# Designing a minibinder for a pyridoxamine 5'-phosphate oxidase family protein

Our target is a pyridoxamine 5'-phosphate oxidase family protein from the Terrabacteria group.

Target sequence: MNPIASDALATGSPSPAVTFFLGTIGPDGAPHAAGVGGLWQDGNLYFTSNAAMRKARDLAGNPACTFSVRLADIDLVLEGEATRVTETATLEQLAGRFREGGWPAQVEGDAFTAPFSAPSAGPPPWQVYRFVPRVVSGVATAEPYGATRWTF

Starting binder: MEIVDVKVGDEGGRKPVLKQMIKTLKRLMKRNGLEDNKKANKLLKEAKKLADDGDSDLSSSEFSEIIRRILIAMIDILAQKLNSDDDDDDDQ

Predicted starting complex, target first:
């Protein structure tokens, strides 16, 4: 038996138009969920938000969060923490990556500006968050059926 | 339904586990036409070096980091987020 691999990931097909849903924890313990976009780099997910958005306020008080996504043949839930990226060199590198993807982000102070944004991010300025997964759970929704949980 | 729990960072046999993850990523890449993807191949090259270098097993931190990167690359492929800018930008 191979304890480190899920056949569902190996046999999956790409899913177009995928939204990841960020789950956060409010100050009273209330859960919140919102669709977000972002980019993956070196095992982390980076996303942006205006500081006044619920997800940003929740993360400021509690970095614990989840990302959930339904792909073509597998449901995935990632659990971990998201914290702000404020280092200028890192922000510049990330802004470059977002520009390569078509979003003309520029660093201003410890956040981003741009002439436009996704509706879910709110108005400028946008804080940059790094999500570091600690647990990844996958459940196959097509054959071969199975579930795998990776804990780092 | 088979349920598999993986505790990344457990001692013993890390290189064989890494080699299996490399095979899994390569299979996913082949199924999805990504054999020439620069970012995924760079990750594969780094992973193969870790799997093949030296006489001793990987440290817990080396193992955890590379396994996490491979897993996330597979998720990225399945979500069609693995950037192909190196493949698309320059070739018209």
């Amino acid at each position: 038996m191979n304890p480190i691999a899920s056949d569902a990931l190996a046999t999956g097909s790409p899913s177009p138009a995928v939204t990841f849903f960020l789950g956060t924890i409010g100050p009273d313990g209330a859960p919140h969920a919102a669709g977000v976009g972002g980019l993956w780099q070196d095992g982390n997910l980076y996303f942006t938000s205006n500081a006044a958005m619920r997800k940003a306020r929740d993360l400021a008080g509690n970095p614990a969060c989840t990302f959930s996504v339904r792909l073509a043949d597998i449901d995935l839930v990632l659990e971990g923490e998201a914290t702000r990226v404020t280092e200028t060199a890192t922000l510049e590198q990330l802004a470059g990556r977002f520009r390569e993807g078509g979003w003309p982000a520029q660093v201003e102070g410890d956040a981003f500006t741009a002439p436009f944004s996704a509706p879910s991010a709110g108005p400028p300025p946008w804080q940059v968050y790094r999500f570091v997964p600690r647990v990844v759970s996958g459940v196959a929704t097509a054959e071969p059926y199975g579930a795998t949980r990776w804990t780092f | 339904m088979e349920i598999v729990d993986v505790k990344v960072g457990d001692e013993g046999g890390r290189k064989p586990v890494l080699k299996q993850m490399i095979k899994t990523l390569k299979r996913l890449m082949k199924r999805n036409g990504l054999e020439d993807n620069k970012k995924a191949n760079k990750l594969l090259k780094e992973a193969k070096k870790l799997a093949d270098d030296g006489d001793s097993d990987l440290s817990s931190s080396e193992f955890s980091e590379i396994i996490r990167r491979i897993l996330i690359a597979m998720i990225d492929i399945l979500a069609q987020k693995l950037n192909s800018d190196d493949d698309d930008d320059d070739d018209q």

Nothing here is measured in an experiment: every structure and every effect on binding is a computational prediction.

## Trial 1: p.Leu28Trp/p.Glu46Asp/p.Asp76His

With p.Leu28Trp/p.Glu46Asp/p.Asp76His, predicted affinity rises sharply over the starting design. Look at the binder's first helix. Leu28 lies against the target's Ala10, but Trp28, in a shifted pose, reaches the target's Ile74 and Leu76, plausible hydrophobic partners for a broad ring. The binder's Gln20 and Thr24 now meet the target's Trp150.

His76 keeps the old aspartate's contact with the target's Trp40, while Asp46, in the second helix, only grazes the target. We cannot divide up the credit, and we carry all three mutations forward.

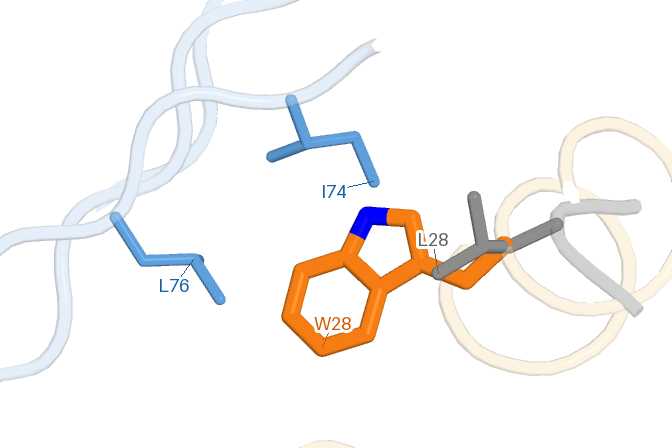
Here is p.Leu28Trp by the target's Ile74 and Leu76, with the old binder overlaid on the new pose, the old side chain gray, the new one orange and target residues blue. Only one of the repeated predictions is pictured each time, with dashes for its possible hydrogen bonds; only those that persist from model to model count as bonds in the text.

## Trial 2: p.Thr24Trp/p.Ile67Val/p.Asn83Ala/p.Gln92Asn

Next, p.Thr24Trp/p.Ile67Val/p.Asn83Ala/p.Gln92Asn scores above the best design so far. Where the binder's Thr24 touches only the target's Trp150, Trp24 also covers Thr148, and that wider footprint may explain the gain.

In the third helix, Val67 keeps the target's Phe152 but gives up Trp150, and Ala83 loosens a contact with the target's Val18. The tail position, 92, has no lasting contact either way. All four mutations stay.

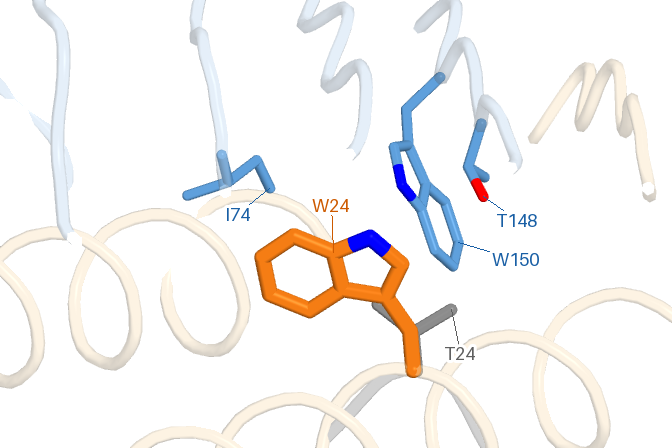
We see p.Thr24Trp with the target's Ile74, Thr148 and Trp150, the old binder overlaid on the new pose.

## Trial 3: p.Ile3Val/p.Val4Phe/p.Arg31Asn

The combination p.Ile3Val/p.Val4Phe/p.Arg31Asn is predicted to impair binding. On the binder's strand, little changes: position 3 still brushes the target's Ala147, and Phe4 keeps valine's backbone hydrogen bonds and its contact with the target's Thr148.

The likelier cost is in the first helix. Arg31 forms a salt bridge with the target's Asp73 and hydrogen bonds to the target backbone from Ala142 to Pro144. Short, neutral Asn31 manages only hydrogen bonding to Asp73. We leave these mutations behind.

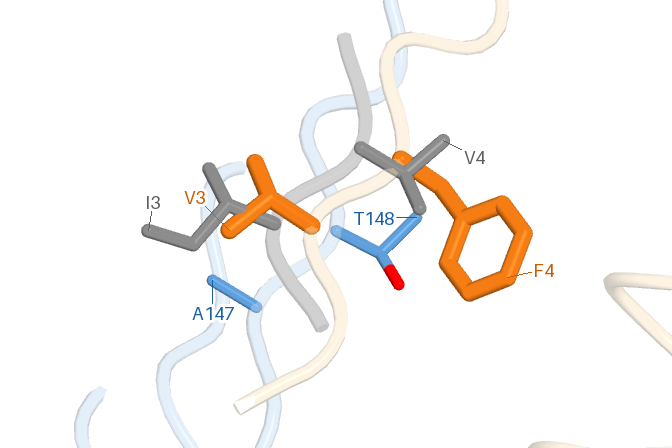
This view shows p.Ile3Val/p.Val4Phe beside the target's Ala147 and Thr148.

## Trial 4: p.Ile3Phe/p.Val4Ile/p.Asp5Gln/p.Arg68Lys

Predicted affinity holds about level with p.Ile3Phe/p.Val4Ile/p.Asp5Gln/p.Arg68Lys. On the binder's strand, Phe3 rests more fully on the target's Ala147, Ile4 does what valine does, and Gln5 remains marginal.

In the third helix, Lys68 trades arginine's hydrogen bonds to the target's Gly43 and Asn44 for bonding to the Pro133 backbone. A long, positive side chain seems workable in either form, but we keep the best design so far.

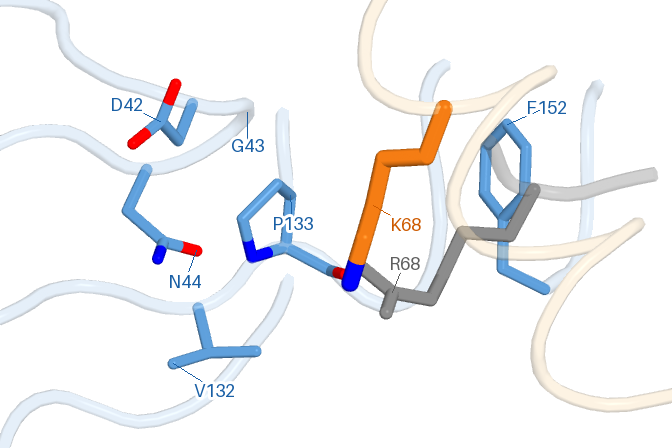
Around p.Arg68Lys are the target's Gly43, Asn44, Pro133 and Phe152.

## Trial 5: p.Asp5Glu/p.Trp24Ile/p.Gln80Ile

We turn to p.Asp5Glu/p.Trp24Ile/p.Gln80Ile, which is expected to reduce affinity greatly. The binder's Glu5 gains contact with the target's Arg149, but Ile24 loses tryptophan's hold on the target's Thr148 and Trp150. Ile80 also loses glutamine's contact with the target's Ile4, and the pose shifts. Being hydrophobic is apparently not enough at position 24; reach may matter too. We discard the set.

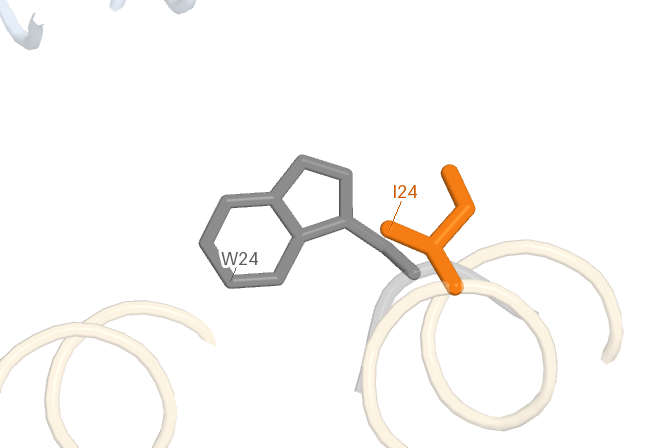
With the old binder overlaid on the new pose, p.Trp24Ile appears without any target residue near enough to draw.

## Trial 6: p.Asp5Asn/p.Val8Ile/p.Asn32Asp

The p.Asp5Asn/p.Val8Ile/p.Asn32Asp variant scores far below the best design so far and is dropped. It has no reliable pose, so we reason from the old contacts. The binder's Val8, just past its strand, bonds to the backbone of the target's Thr151 and sits against Phe152, where isoleucine might crowd. Asp32 might put negative charge near the target's Asp73. But positions 5 and 32 make only glancing contact beforehand, and the cause remains open.

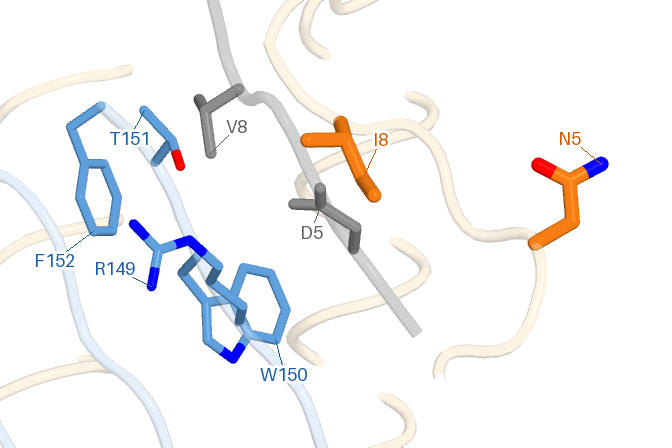
Overlaid on the earlier pose, p.Asp5Asn/p.Val8Ile is shown with the target's Arg149 through Phe152.

## Trial 7: p.Asp5Glu/p.Met21Leu/p.Ser64Val

Now p.Asp5Glu/p.Met21Leu/p.Ser64Val is predicted to improve binding. The binder's Glu5, longer than aspartate, lies along the target's Arg149, though no salt bridge appears. Leu21 takes over methionine's place on the target's Trp150. In the third helix, Val64 sets a nonpolar side chain against the target's Phe152, which serine hardly reaches.

Notice that Glu5 also appears in trial 5, so that loss probably comes from its companions. We carry all three mutations forward.

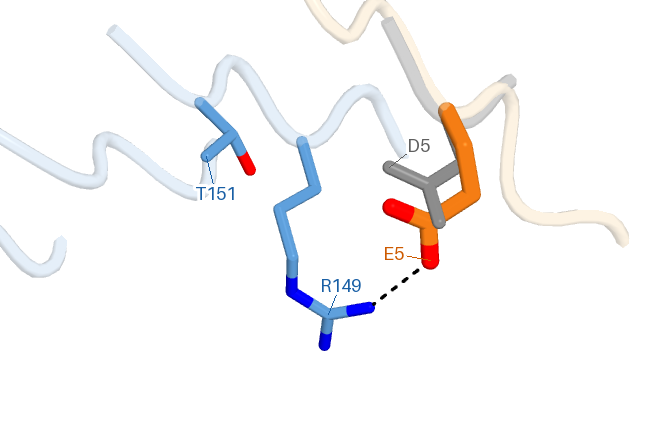
Here p.Asp5Glu sits beside the target's Arg149 and Thr151.

## Trial 8: p.Met1Asn/p.Trp28Tyr/p.Glu65Asp/p.Leu82Ile

Predicted affinity falls steeply with p.Met1Asn/p.Trp28Tyr/p.Glu65Asp/p.Leu82Ile, and no pose is trustworthy. Each mutation alters a binder residue that touches the target: Met1 at Gly146, Trp28 across Asp73, Ile74 and Ala140, Glu65 in a salt bridge with Arg134, and Leu82 on Val18 and Leu71. A smaller ring at 28 or a shorter acid at 65 could fall short of its partners. None of these is kept.

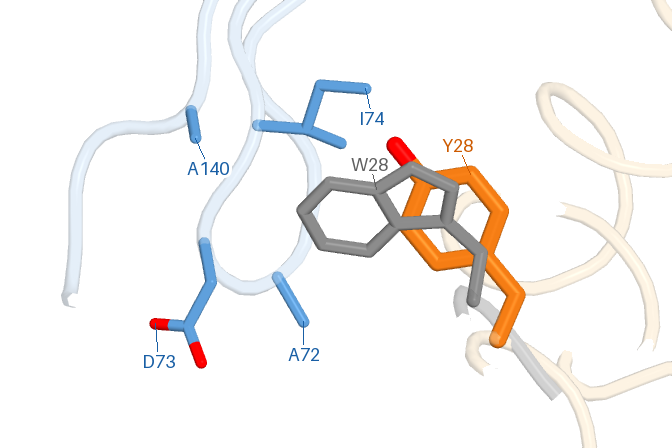
Overlaid on the earlier pose, p.Trp28Tyr is drawn with the target's Ala72, Asp73, Ile74 and Ala140.

## Trial 9: p.Glu5Asp/p.Val6Ile/p.Trp28Leu

Then comes p.Glu5Asp/p.Val6Ile/p.Trp28Leu, predicted to impair binding severely, again without a dependable pose. Positions 5 and 28 return to their starting residues, presumably weakening contact with the target's Arg149 and the Ile74 patch. Ile6 adds bulk where the binder's valine pairs with the target's strand and touches Trp150. Losing Trp28 is a reasonable suspect, though it is not isolated. We set this variant aside.

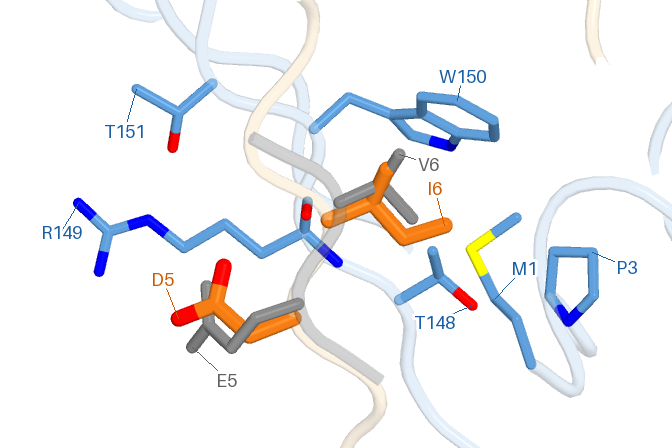
This close-up places p.Glu5Asp/p.Val6Ile alongside the target's Thr148 through Thr151.

## Trial 10: p.Glu5Asp/p.Ile75Met/p.Ala79Leu

For p.Glu5Asp/p.Ile75Met/p.Ala79Leu, we expect much reduced affinity. In the binder's third helix, Met75 keeps the target's Trp40 but loses isoleucine's contact with the target's Leu76. Ala79 fits against the target's Phe20 and Leu71, whereas Leu79 meets Trp40 instead, and the pose shifts. That suggests there is little room at position 79. Asp5, meanwhile, only skims the target's Arg149. We keep none of them.

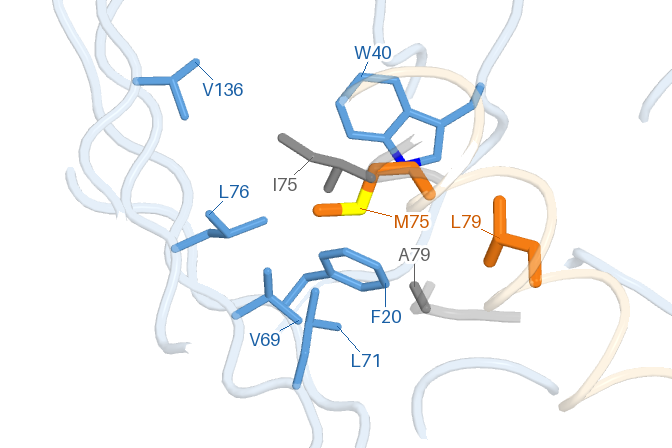
The target's Phe20, Trp40, Leu71 and Leu76 are drawn around p.Ile75Met/p.Ala79Leu.

## Trial 11: p.Leu21Lys/p.Arg68Tyr/p.Gln80Glu

With p.Leu21Lys/p.Arg68Tyr/p.Gln80Glu, the design scores well below the best design so far, and its placement is uncertain. Lys21 brings a charge to where the binder's leucine meets the target's Trp150. Tyr68 removes a positive charge near the target's Arg134, but probably cannot reproduce arginine's hydrogen bonds to Gly43 and Asn44. The binder's Gln80 has little contact to lose. The set is dropped.

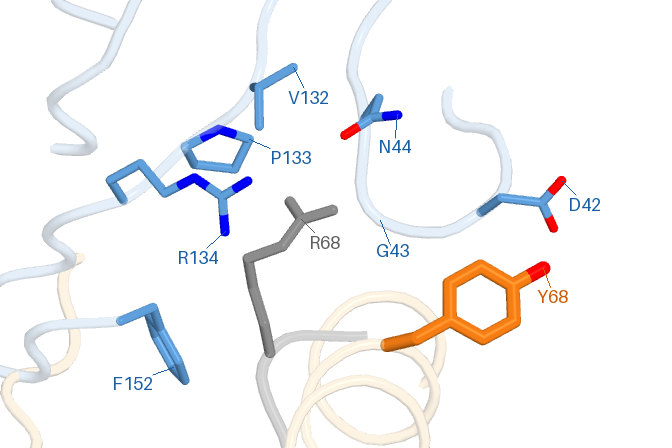
Overlaid on the earlier pose, p.Arg68Tyr appears with the target's Gly43, Asn44, Arg134 and Phe152.

## Trial 12: p.Leu21Asn/p.Val67Leu/p.Leu71Tyr/p.Ile72Leu

A large fall in predicted affinity follows p.Leu21Asn/p.Val67Leu/p.Leu71Tyr/p.Ile72Leu, with no credible pose to inspect. The binder's Leu71 normally nestles among the target's Val136, Trp150 and Phe152, where tyrosine's size and hydroxyl may be awkward. Asn21 puts a polar group by Trp150, while Leu67 and Leu72 reshape side chains facing the target's Phe152 and Trp40, respectively. Any of these could contribute, and we retain none.

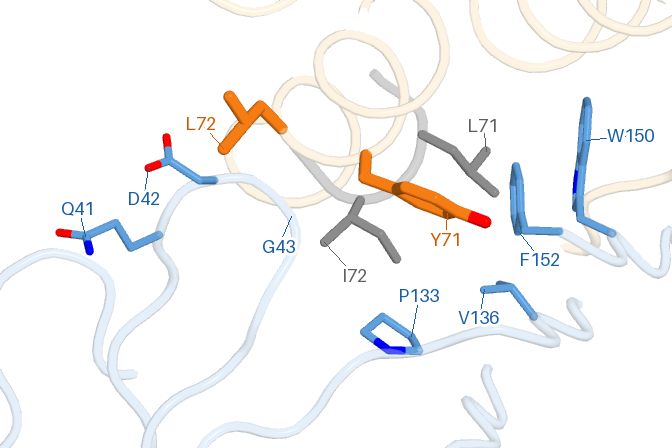
Overlaid on the earlier pose, p.Leu71Tyr/p.Ile72Leu is shown with the target's Pro133, Val136, Trp150 and Phe152.

## Trial 13: p.Val4Tyr/p.Val8Tyr/p.Ile75Val

Consider p.Val4Tyr/p.Val8Tyr/p.Ile75Val, which is expected to reduce affinity substantially and yields no clear pose. Both tyrosines replace binder valines that bond to the target's strand. Position 4 accepts a ring without losing those bonds in trial 3, so crowding at position 8 seems more plausible. Val75 may also be too short to span the target's Trp40 and Leu76. We move on without them.

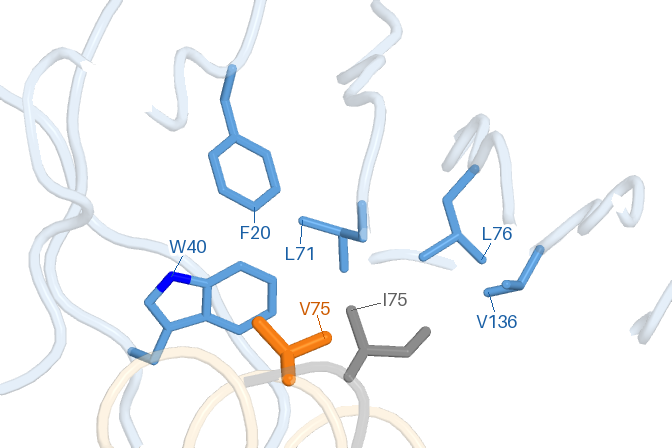
Overlaid on the earlier pose, p.Ile75Val is drawn among the target's Phe20, Trp40, Leu71 and Leu76.

## Trial 14: p.Val6Leu/p.Leu71Phe/p.Leu82Phe

The larger side chains of p.Val6Leu/p.Leu71Phe/p.Leu82Phe are predicted to impair binding markedly. The binder's Leu6 and Phe71 keep their predecessors' partners, while Phe82 stays on the target's Leu71 and exchanges Val18 for Ala72. Elsewhere some contacts form, but the binder's Trp28, Val67 and Ile75 lose the target's Ala140, Phe152 and Trp40, respectively. Extra bulk may unseat neighbours, although the contacts do not fully explain so large a drop. We reject the set.

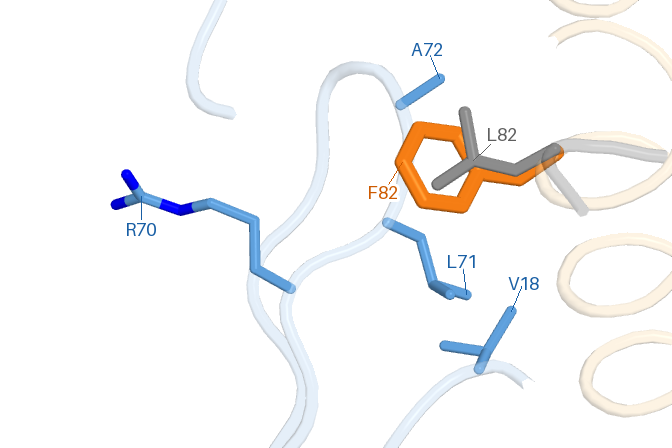
Here is p.Leu82Phe with the target's Val18, Arg70, Leu71 and Ala72.

## Trial 15: p.Trp28Met/p.Asn32Leu/p.Arg68Trp/p.Ala79Trp

Predicted affinity drops heavily with p.Trp28Met/p.Asn32Leu/p.Arg68Trp/p.Ala79Trp, and the pose is unresolved. Met28 removes the binder's ring from the target's Ile74 patch, Trp68 probably forfeits arginine's hydrogen bonds, and Trp79 puts a very large side chain where alanine meets the target's Phe20. Leu32 alters only a marginal contact. We cannot single out a cause, and nothing carries forward.

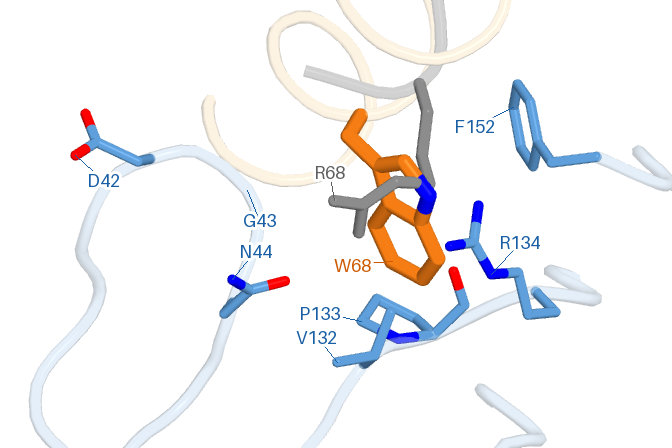
Overlaid on the earlier pose, p.Arg68Trp appears with the target's Gly43, Asn44, Pro133 and Phe152.

## Trial 16: p.Glu2Gly/p.Glu5Leu/p.Leu21Lys

The variant p.Glu2Gly/p.Glu5Leu/p.Leu21Lys scores far below the best design so far. It adopts a different pose. The binder's Gly2 loses glutamate's backbone bonding to the target's Ala147, perhaps because glycine is so flexible. Leu5 meets the target's Trp150 instead of Arg149, and Lys21 still touches Trp150. The strand pairing may be disturbed, and we do not keep these mutations.

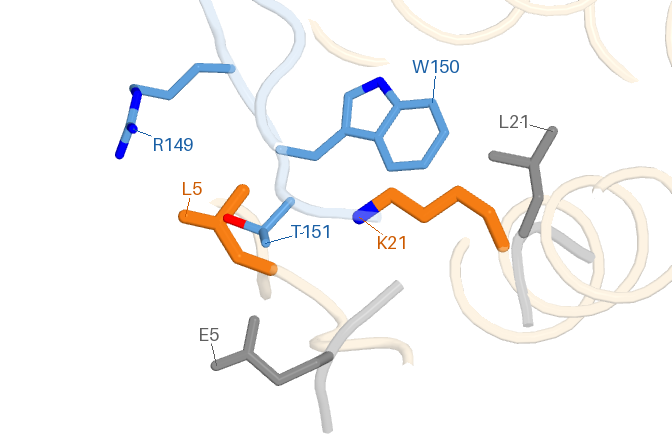
We see p.Glu5Leu/p.Leu21Lys by the target's Arg149, Trp150 and Thr151, the old binder overlaid on the new pose.

## The resulting design

The best design overall comes from trial 7 and includes the mutations of trials 1 and 2. It scores far above the start, with a confidently predicted interface.

Final binder: MEIVEVKVGDEGGRKPVLKQLIKWLKRWMKRNGLEDNKKANKLLKDAKKLADDGDSDLSSSEFVEIVRRILIAMIHILAQKLASDDDDDDDN

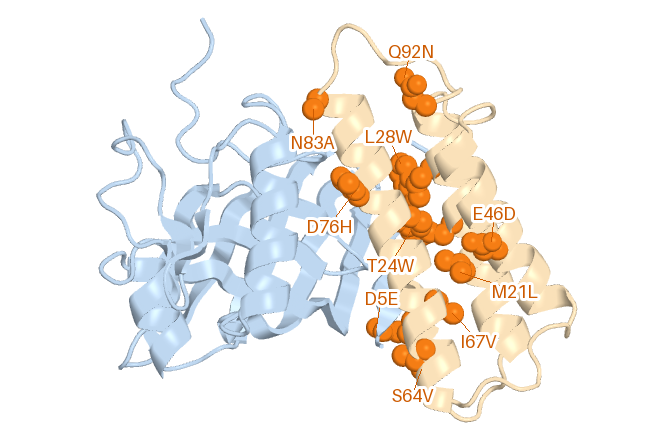
The whole complex shows the target in pale blue and the binder in pale orange, with side chains that differ from the start as orange spheres.

## What this target asks of a binder

First, the predictions favor strand pairing. The binder's Glu2, Val4, Val6 and Val8 make backbone hydrogen bonds to the target's Ala147, Arg149 and Thr151, with Glu5 lying along Arg149.

Second, they favor broad nonpolar side chains on the binder's first helix: Leu21 and Trp24 on the target's Trp150, and Trp28 on its Ile74 patch. Arg31 adds a salt bridge to the target's Asp73.

Third, they favor a closely fitted, mostly aliphatic third helix. The binder's Val64, Val67 and Leu71 gather around the target's Phe152, and Ile72, Ile75 and His76 meet its Trp40. Small Ala79 faces the target's Phe20, and Leu82 its Val18. Glu65 pairs with the target's Arg134, and position 68 suits arginine or possibly lysine.

Because mutations always come in groups, our cautions are inferences. The predictions argue against shrinking either tryptophan, shortening Arg31, making position 21 polar, putting a ring at 68, or adding bulk at 6, 8, 71, 79 and 82.